# Shaping a minibinder for a halobacterial ester cyclase

The target is an ester cyclase from Halobacteria, possibly a single domain of the protein.

Target sequence: MAHRESDPKEVARRYVEVVWNEGNIEEMDEVLTEQQVYHDPTDDGEEPLSEFKEFVQGYHRAFPDLSFSVDRYIAEGDLVSFWGQATGTHQGSFMGIEPTGNRIDLMGINVVRVIDGKVAERWANFDIFGMLQQLGRDPLSA

Starting binder: MEKFKFNLVEIKKDGKYPNLQVVSKEVAEELKNSPEKMEKFSKYFLKKYPGAKVDGYEIYDDKEFTEEEIEEINRRFLEIVKSF

Predicted starting complex, target first:
Amino acid sequence: MAHRESDPKEVARRYVEVVWNEGNIEEMDEVLTEQQVYHDPTDDGEEPLSEFKEFVQGYHRAFPDLSFSVDRYIAEGDLVSFWGQATGTHQGSFMGIEPTGNRIDLMGINVVRVIDGKVAERWANFDIFGMLQQLGRDPLSA
Amino acid sequence: MEKFKFNLVEIKKDGKYPNLQVVSKEVAEELKNSPEKMEKFSKYFLKKYPGAKVDGYEIYDDKEFTEEEIEEINRRFLEIVKSF
């Protein structure tokens, strides 16, 4: 399908599948731009794709059974918004927390900006406090 | 038409809601019952806005959202994103 131009929703769907479901680091080059702009709950920044690859690898090492599902994608121009549910079992070190064996089950709203058929900018707004509690921490009591 | 049941916290700063945060039911209950915990929660997400002070918030706990409401929430989030 060399001539099918990117539908932003389809690019976002492939982003979720390649990055969060498969953890296919090599295929990330085909889905994401070389320079990334990101917006996390506590930090905004820019990074080369290689740094995002390391971040993604960390998640898959900590949660080898990570699964991310999306109900629907909503596009407006080059932006795609989607709700995601991430599940997994904590089996590797993550954010300085040794494996607990606990399940995570998290919801989040995400946005990606698609430029030239690839994800270039990411916004993630996931249940970070819920995740920490599921891993045995309580950020609201400390 | 499917419905979603989840909890949201909208944090108000300078008359705007620059942050929309999904939370668990348990977190939503803690925030509703403790202004101190709400302040701690807010500061965590406003770290990237140095000097920012929260001037309000809304908590939608245990709410069942219709498909139309989900589309409206997504549209609001996209508008927040565009303000960057």

Every structure and outcome here comes from computer prediction, and no binding was measured.

## 1. What does K37R do in the binder's second helix?

Predicted binding is about the same. Arginine keeps the lysine's contact with target L140 and adds a salt bridge to target D138, but binder K40 loses its own contact with L140. An added salt bridge need not improve the whole. The starting design remains the template, the best design so far, on which each round builds.

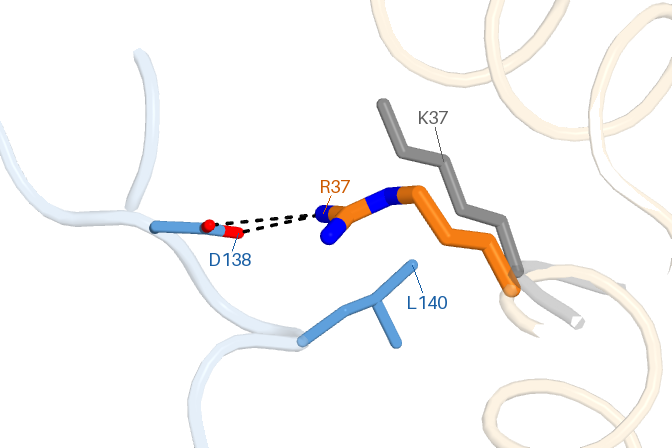
K37R beside target D138 and L140, with the old side chain gray, the new one orange and target residues blue. Each close-up shows one of several predicted models, with close polar atoms joined by dashes; the text counts only contacts that most of the models share.

## 2. And E2I, near the binder's N terminus?

This is a poorer predicted binder, and it is dropped. The glutamate sat close to target D71, so removing a like charge might seem useful. Yet the model cannot place the variant with confidence, leaving no reliable contacts to explain the loss.

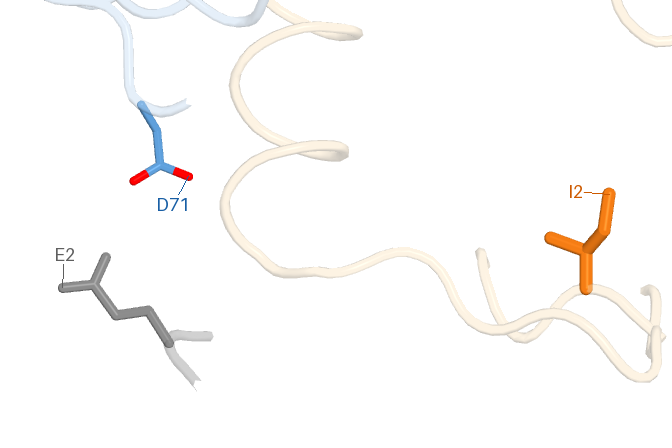
E2I overlaid on the earlier design's pose, near target D71.

## 3. How does L20M fare in the second strand?

It makes no real predicted difference, so the template stands. Both residues hydrogen-bond to target N125 through their backbone, a bond that does not call for a particular side chain.

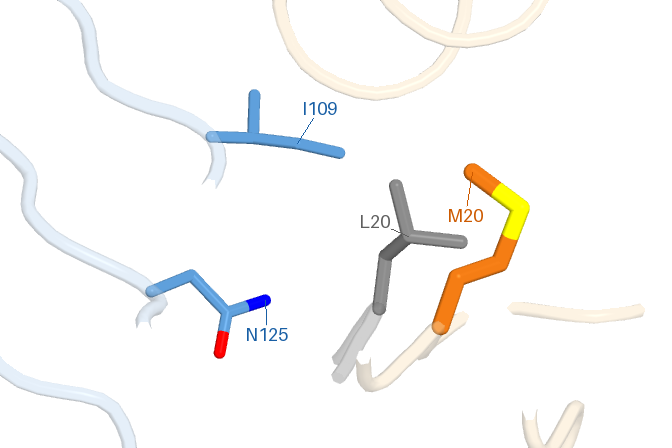
L20M with target I109 and N125.

## 4. What about K48R, in the loop after the second helix?

Again the prediction is level, and lysine stays. Both side chains form a salt bridge with target D44 and hydrogen-bond to the backbone of target D40. Arginine also bonds to the backbone of P41 but stops packing against D43, which looks like an even trade.

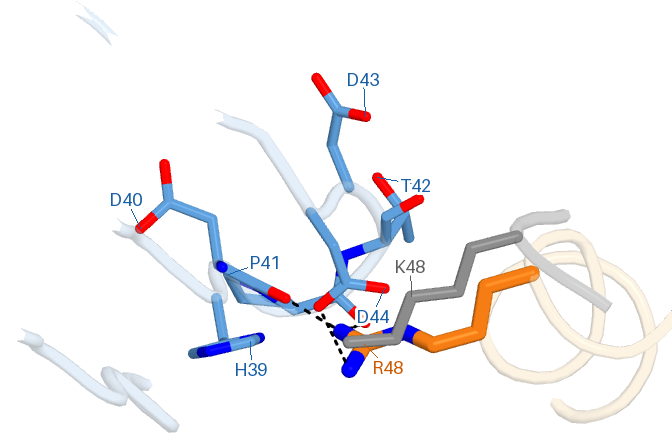
K48R beside the target stretch from H39 to D44.

## 5. Does I73M, in the third helix, change anything?

Predicted affinity hardly moves, and the mutation is not kept. Isoleucine only grazed target W83, whereas the longer methionine rests against it. Sulfur and aromatic rings pair well, but this contact brings no evident benefit.

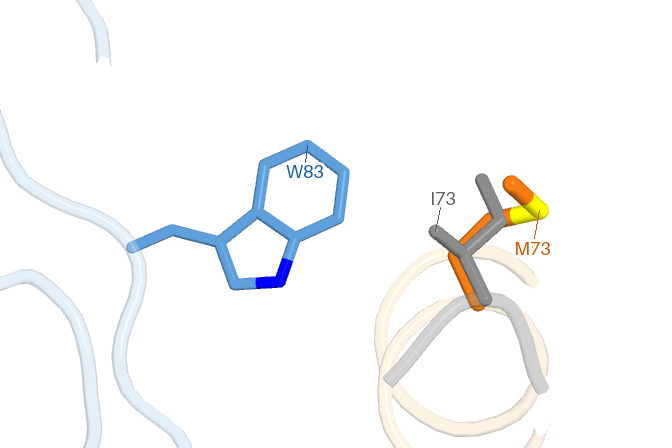
I73M next to target W83.

## 6. What follows from F6M in the first strand?

The variant is about as likely to bind, by the model, and the template holds. Phenylalanine lay against target W83, and flexible methionine reaches both W83 and M107. Meanwhile binder F4 loses touch with target D71. Position 6 apparently does not need an aromatic ring.

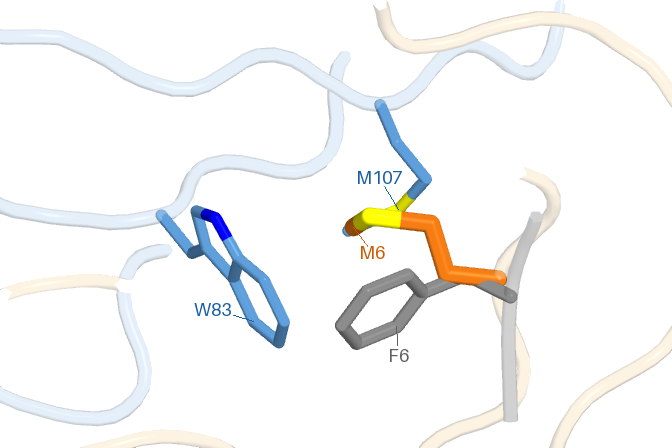
F6M with target W83 and M107.

## 7. What if the second helix takes F41Q and F45L together?

There is neither a predicted gain nor a loss, and neither is kept. Glutamine still meets target F129, as binder F41 did. Binder F45 lay against target P41, I128 and F129, while the smaller leucine only brushes P41 and T42. The contacts do not explain why this thinner packing is tolerated.

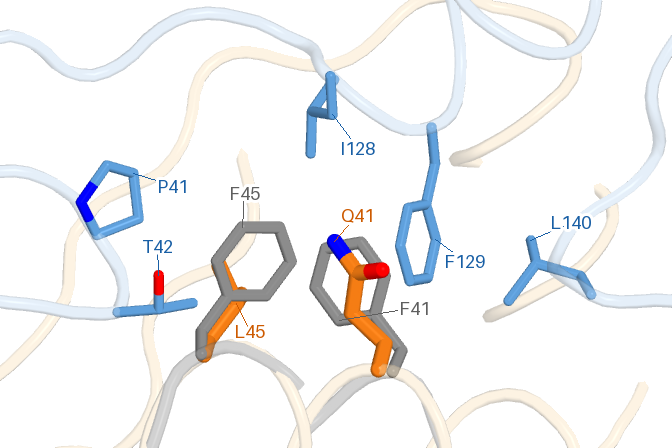
F41Q and F45L with target P41, T42, I128, F129 and L140.

## 8. How about F6L with V81N, in the first strand and third helix?

The pair gives a better predicted binder and becomes the template. Leucine keeps the contact with target W83 and extends it to M107 and I109, a hydrophobic surface suited to an aliphatic side chain. At binder position 81, asparagine gives up valine's contacts with target L79 and V111, retains W123 and meets the more polar H39.

Binder V22 also gains a backbone hydrogen bond to target N125, while binder K82 loses its salt bridge to target E76. Neither mutation was tried alone, so the credit cannot be divided.

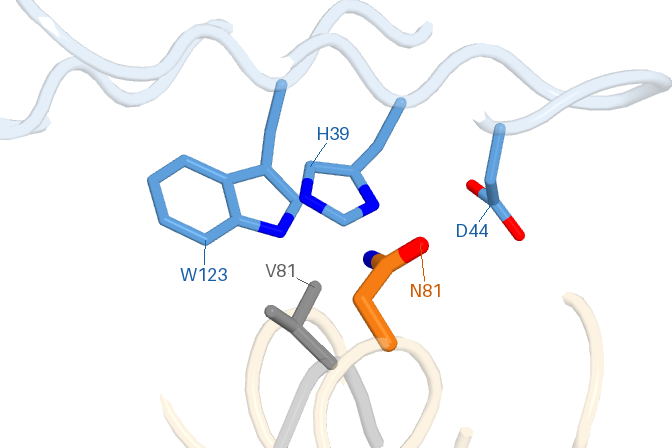
V81N with target H39, D44 and W123, the old binder overlaid on the new pose.

## 9. What comes of combining S24R, K37T and K48R?

The result is a predicted loss, and all are discarded. In a binder loop, R24 keeps serine's backbone bond to target D127 and reaches D105 and Q134. Binder T37 contacts target F129 instead of L140. Binder R48 holds the salt bridge to target D44 but lacks lysine's bond to the D40 backbone.

Elsewhere, binder L6 leaves target M107 and I109, and binder Q21 loses its bond to the target F126 backbone. These losses may outweigh the new contacts.

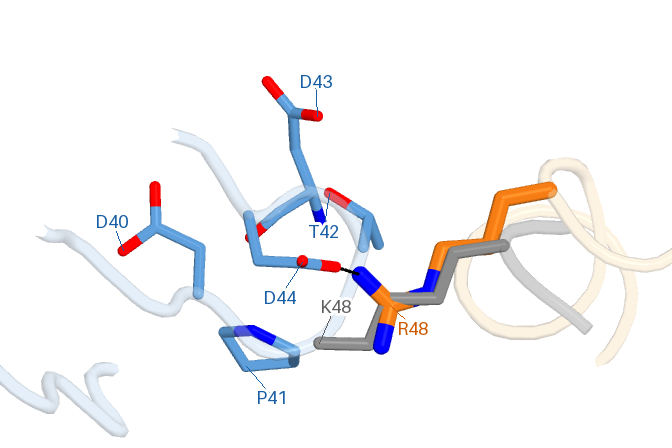
K48R with target D40, P41, T42, D43 and D44.

## 10. What does K48R do alone on this template?

Predicted affinity is higher, and R48 joins the template. Arginine preserves the salt bridge to target D44 and the bond to the D40 backbone, and adds packing and a backbone bond at target D43. Its broad guanidinium group can donate hydrogen bonds in several directions, which plausibly suits this acidic stretch.

The same mutation was neutral in round 4, before F6L and V81N, so its value seems to depend on context. The loss in round 9 now points to S24R, K37T or both.

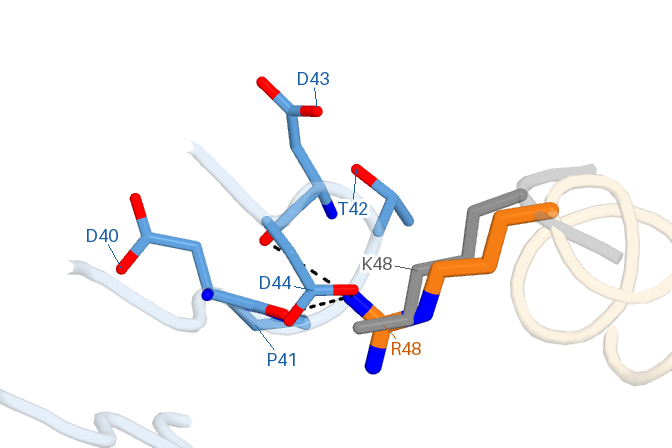
K48R alongside target residues D40 through D44.

## 11. How does F45W fare in the second helix?

It is expected to hurt, so phenylalanine stays. Tryptophan touches the same target residues, P41, T42, I128 and F129, but binder L6 loses target I109, and binder V22 stops packing on target N125 and D127. The larger ring may push the binder's strands out of position. Leucine's showing in round 7 fits a site that tolerates less bulk more readily than more.

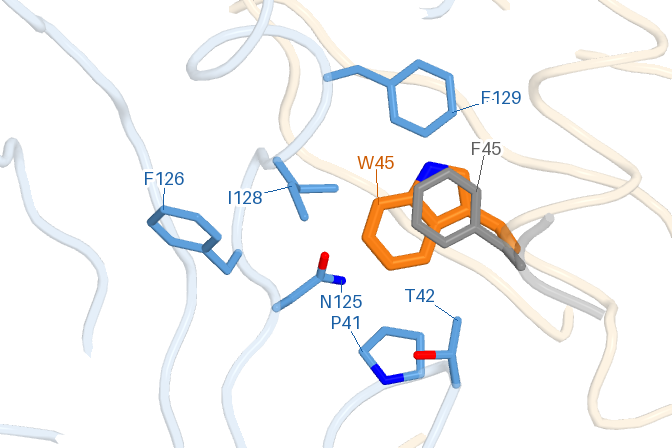
F45W among target P41, T42, N125, F126, I128 and F129.

## 12. And N74A, in the third helix?

By the model, this variant is less likely to bind, and it is set aside. Asparagine hydrogen-bonded to target S81 and W83. Alanine has no polar side chain and only skims S81 and I109. Binder L6, V22 and F65 lose contacts too, suggesting that the amide helps seat the binder against the target's sheet.

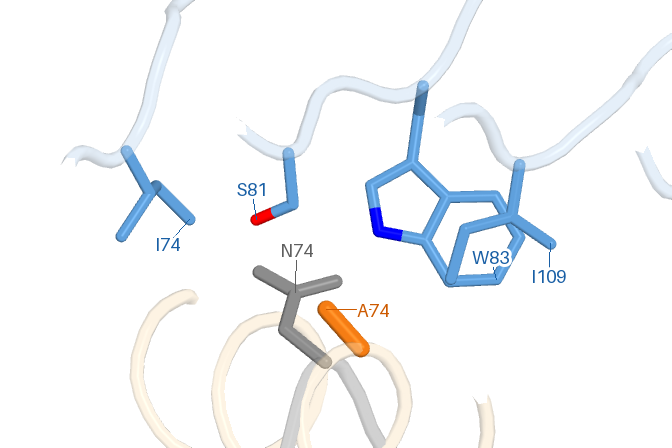
N74A with target I74, S81, W83 and I109.

## 13. What happens with L20E, V22N and E30R, in the second strand and first helix?

Predicted affinity is far lower, and the template is unchanged. Binder L20 and V22 made backbone bonds to target N125, with V22 also against M107 and I109. Binder E30 hydrogen-bonded to target Q133, despite sitting near the like charge of D138.

The variant has no dependable pose, so its contacts are unknown. Polar asparagine on a hydrophobic patch is a plausible culprit, but no mutation here is isolated.

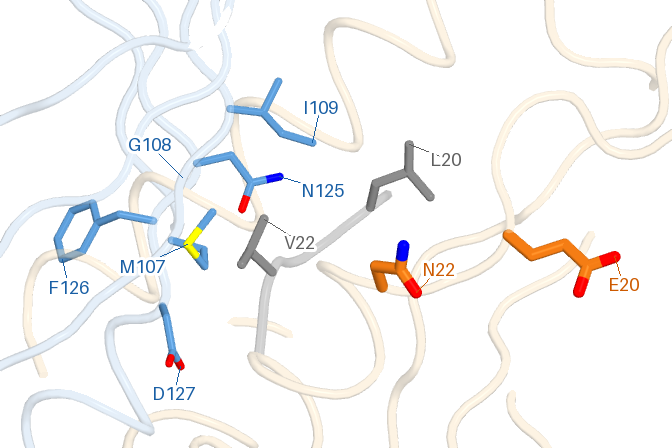
V22N and L20E overlaid on the earlier pose, near target M107 to I109 and N125 to D127.

## 14. What about V22I in the second strand, with E71L and L78I in the third helix?

They bring a large predicted gain and together form the new template. Binder I22 keeps valine's backbone bond to target N125 and its contacts with M107, I109, N125 and D127. It is still β-branched, as strands favor, and its extra carbon may fill the space better.

Binder L71 touches target I74 as glutamate did, and now meets E76 without bringing a like charge. Binder I78 adds target W123 to leucine's contact with V111. Binder N19 and Q21 also settle against target P41, though binder L6 loses target W83 and I109. Closer hydrophobic fit is a reasonable reading, but the gain belongs to the set.

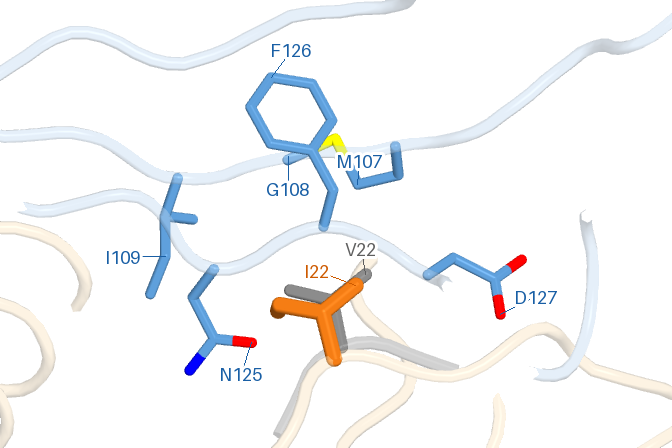
V22I with target M107, G108, I109, N125, F126 and D127.

## 15. How do E26R, Y44F and R48I fare, across the first two helices and the following loop?

They make a poorer predicted binder and are not adopted. Binder E26 scarcely reached target Q133, while arginine hydrogen-bonds to it and forms a salt bridge with D138. Binder F44 keeps target F129 but trades T42 for P139.

Isoleucine at 48 has no lasting contact with the target, forfeiting arginine's salt bridge to D44 and its packing on T42 and D43. Losing a polar partner for that stretch may be the main cost, though it was not tested separately.

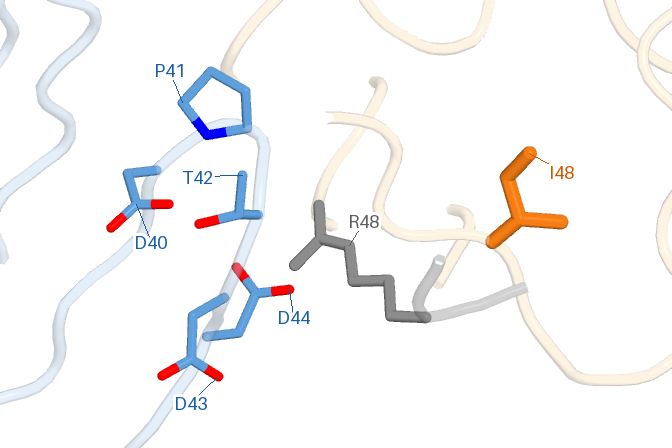
R48I with target D40, P41, T42, D43 and D44.

## 16. What does L20P do to the second strand?

It is expected to hurt, and leucine stays. The backbone bond to target N125 survives, but neighboring binder N19 loses its hydrogen bond and packing with target P41. Methionine was tolerated here, so proline's rigid backbone, a poor fit for most strands, may be what displaces its neighbor.

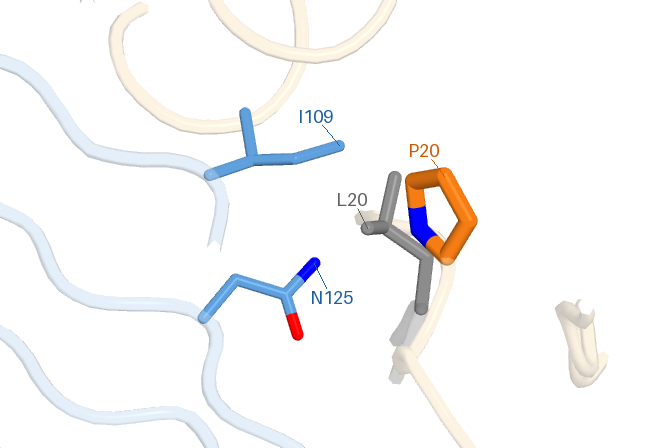
L20P near target I109 and N125.

## 17. What if the loop takes R48H and the third helix L71H?

Predicted binding is essentially unchanged, so the template stands. Binder H48 replaces the salt bridge to target D44 with a hydrogen bond. Binder H71 keeps leucine's contacts with target I74 and E76 and hydrogen-bonds to E76 and S81. Both sites seem to accept a polar ring, although a gain at one could mask a loss at the other.

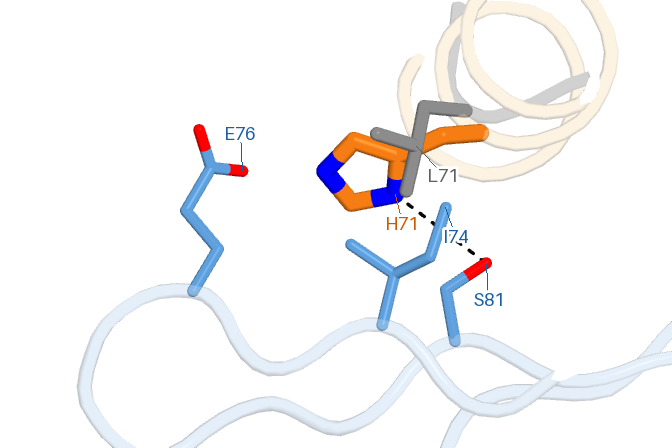
L71H with target I74, E76 and S81.

## What this target wants from a binder

The best design is the template from round 14, carrying F6L, V22I, K48R, E71L, L78I and V81N. It is a far better predicted binder than the start, with a confidently modelled interface.

Final binder: MEKFKLNLVEIKKDGKYPNLQIVSKEVAEELKNSPEKMEKFSKYFLKRYPGAKVDGYEIYDDKEFTEEEILEINRRFIEINKSF

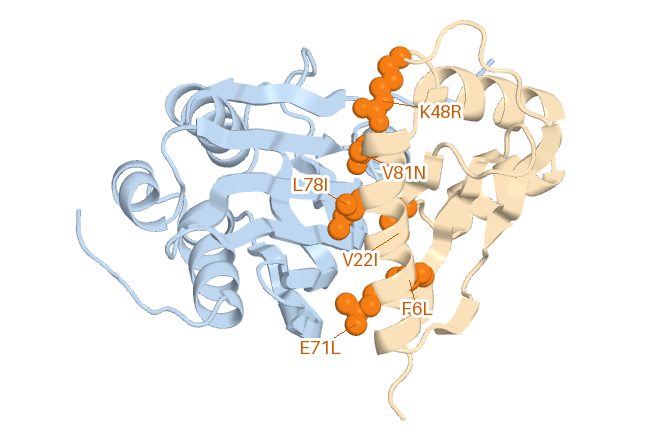
The final complex, with the target pale blue, the binder pale orange and side chains that differ from the start as orange spheres.

The predictions favor a binder strand at positions 19 to 24 that hydrogen-bonds along target N125 to D127, with a β-branched hydrophobic residue at 22 against target M107 and I109. Binder L6 supports that patch.

In the third helix, they favor a hydrogen-bonding side chain at 74, facing target S81. The best design also has leucine at 71, isoleucine at 78 against target V111 and W123, and asparagine at 81 by target H39, though each arrived with other mutations.

Binder F41, Y44 and F45 cover target F129, with some room for smaller residues at 41 and 45. Position 48 appears to want a hydrogen-bond donor for target D44, with arginine the best-supported choice.

The predictions argue against proline at 20, tryptophan at 45, alanine at 74 and isoleucine at 2. Less certainly, they disfavor a polar residue at 22 or a hydrophobic one at 48. New salt bridges to target D138 came with no predicted gain, so an added contact is best judged by what happens across the rest of the interface.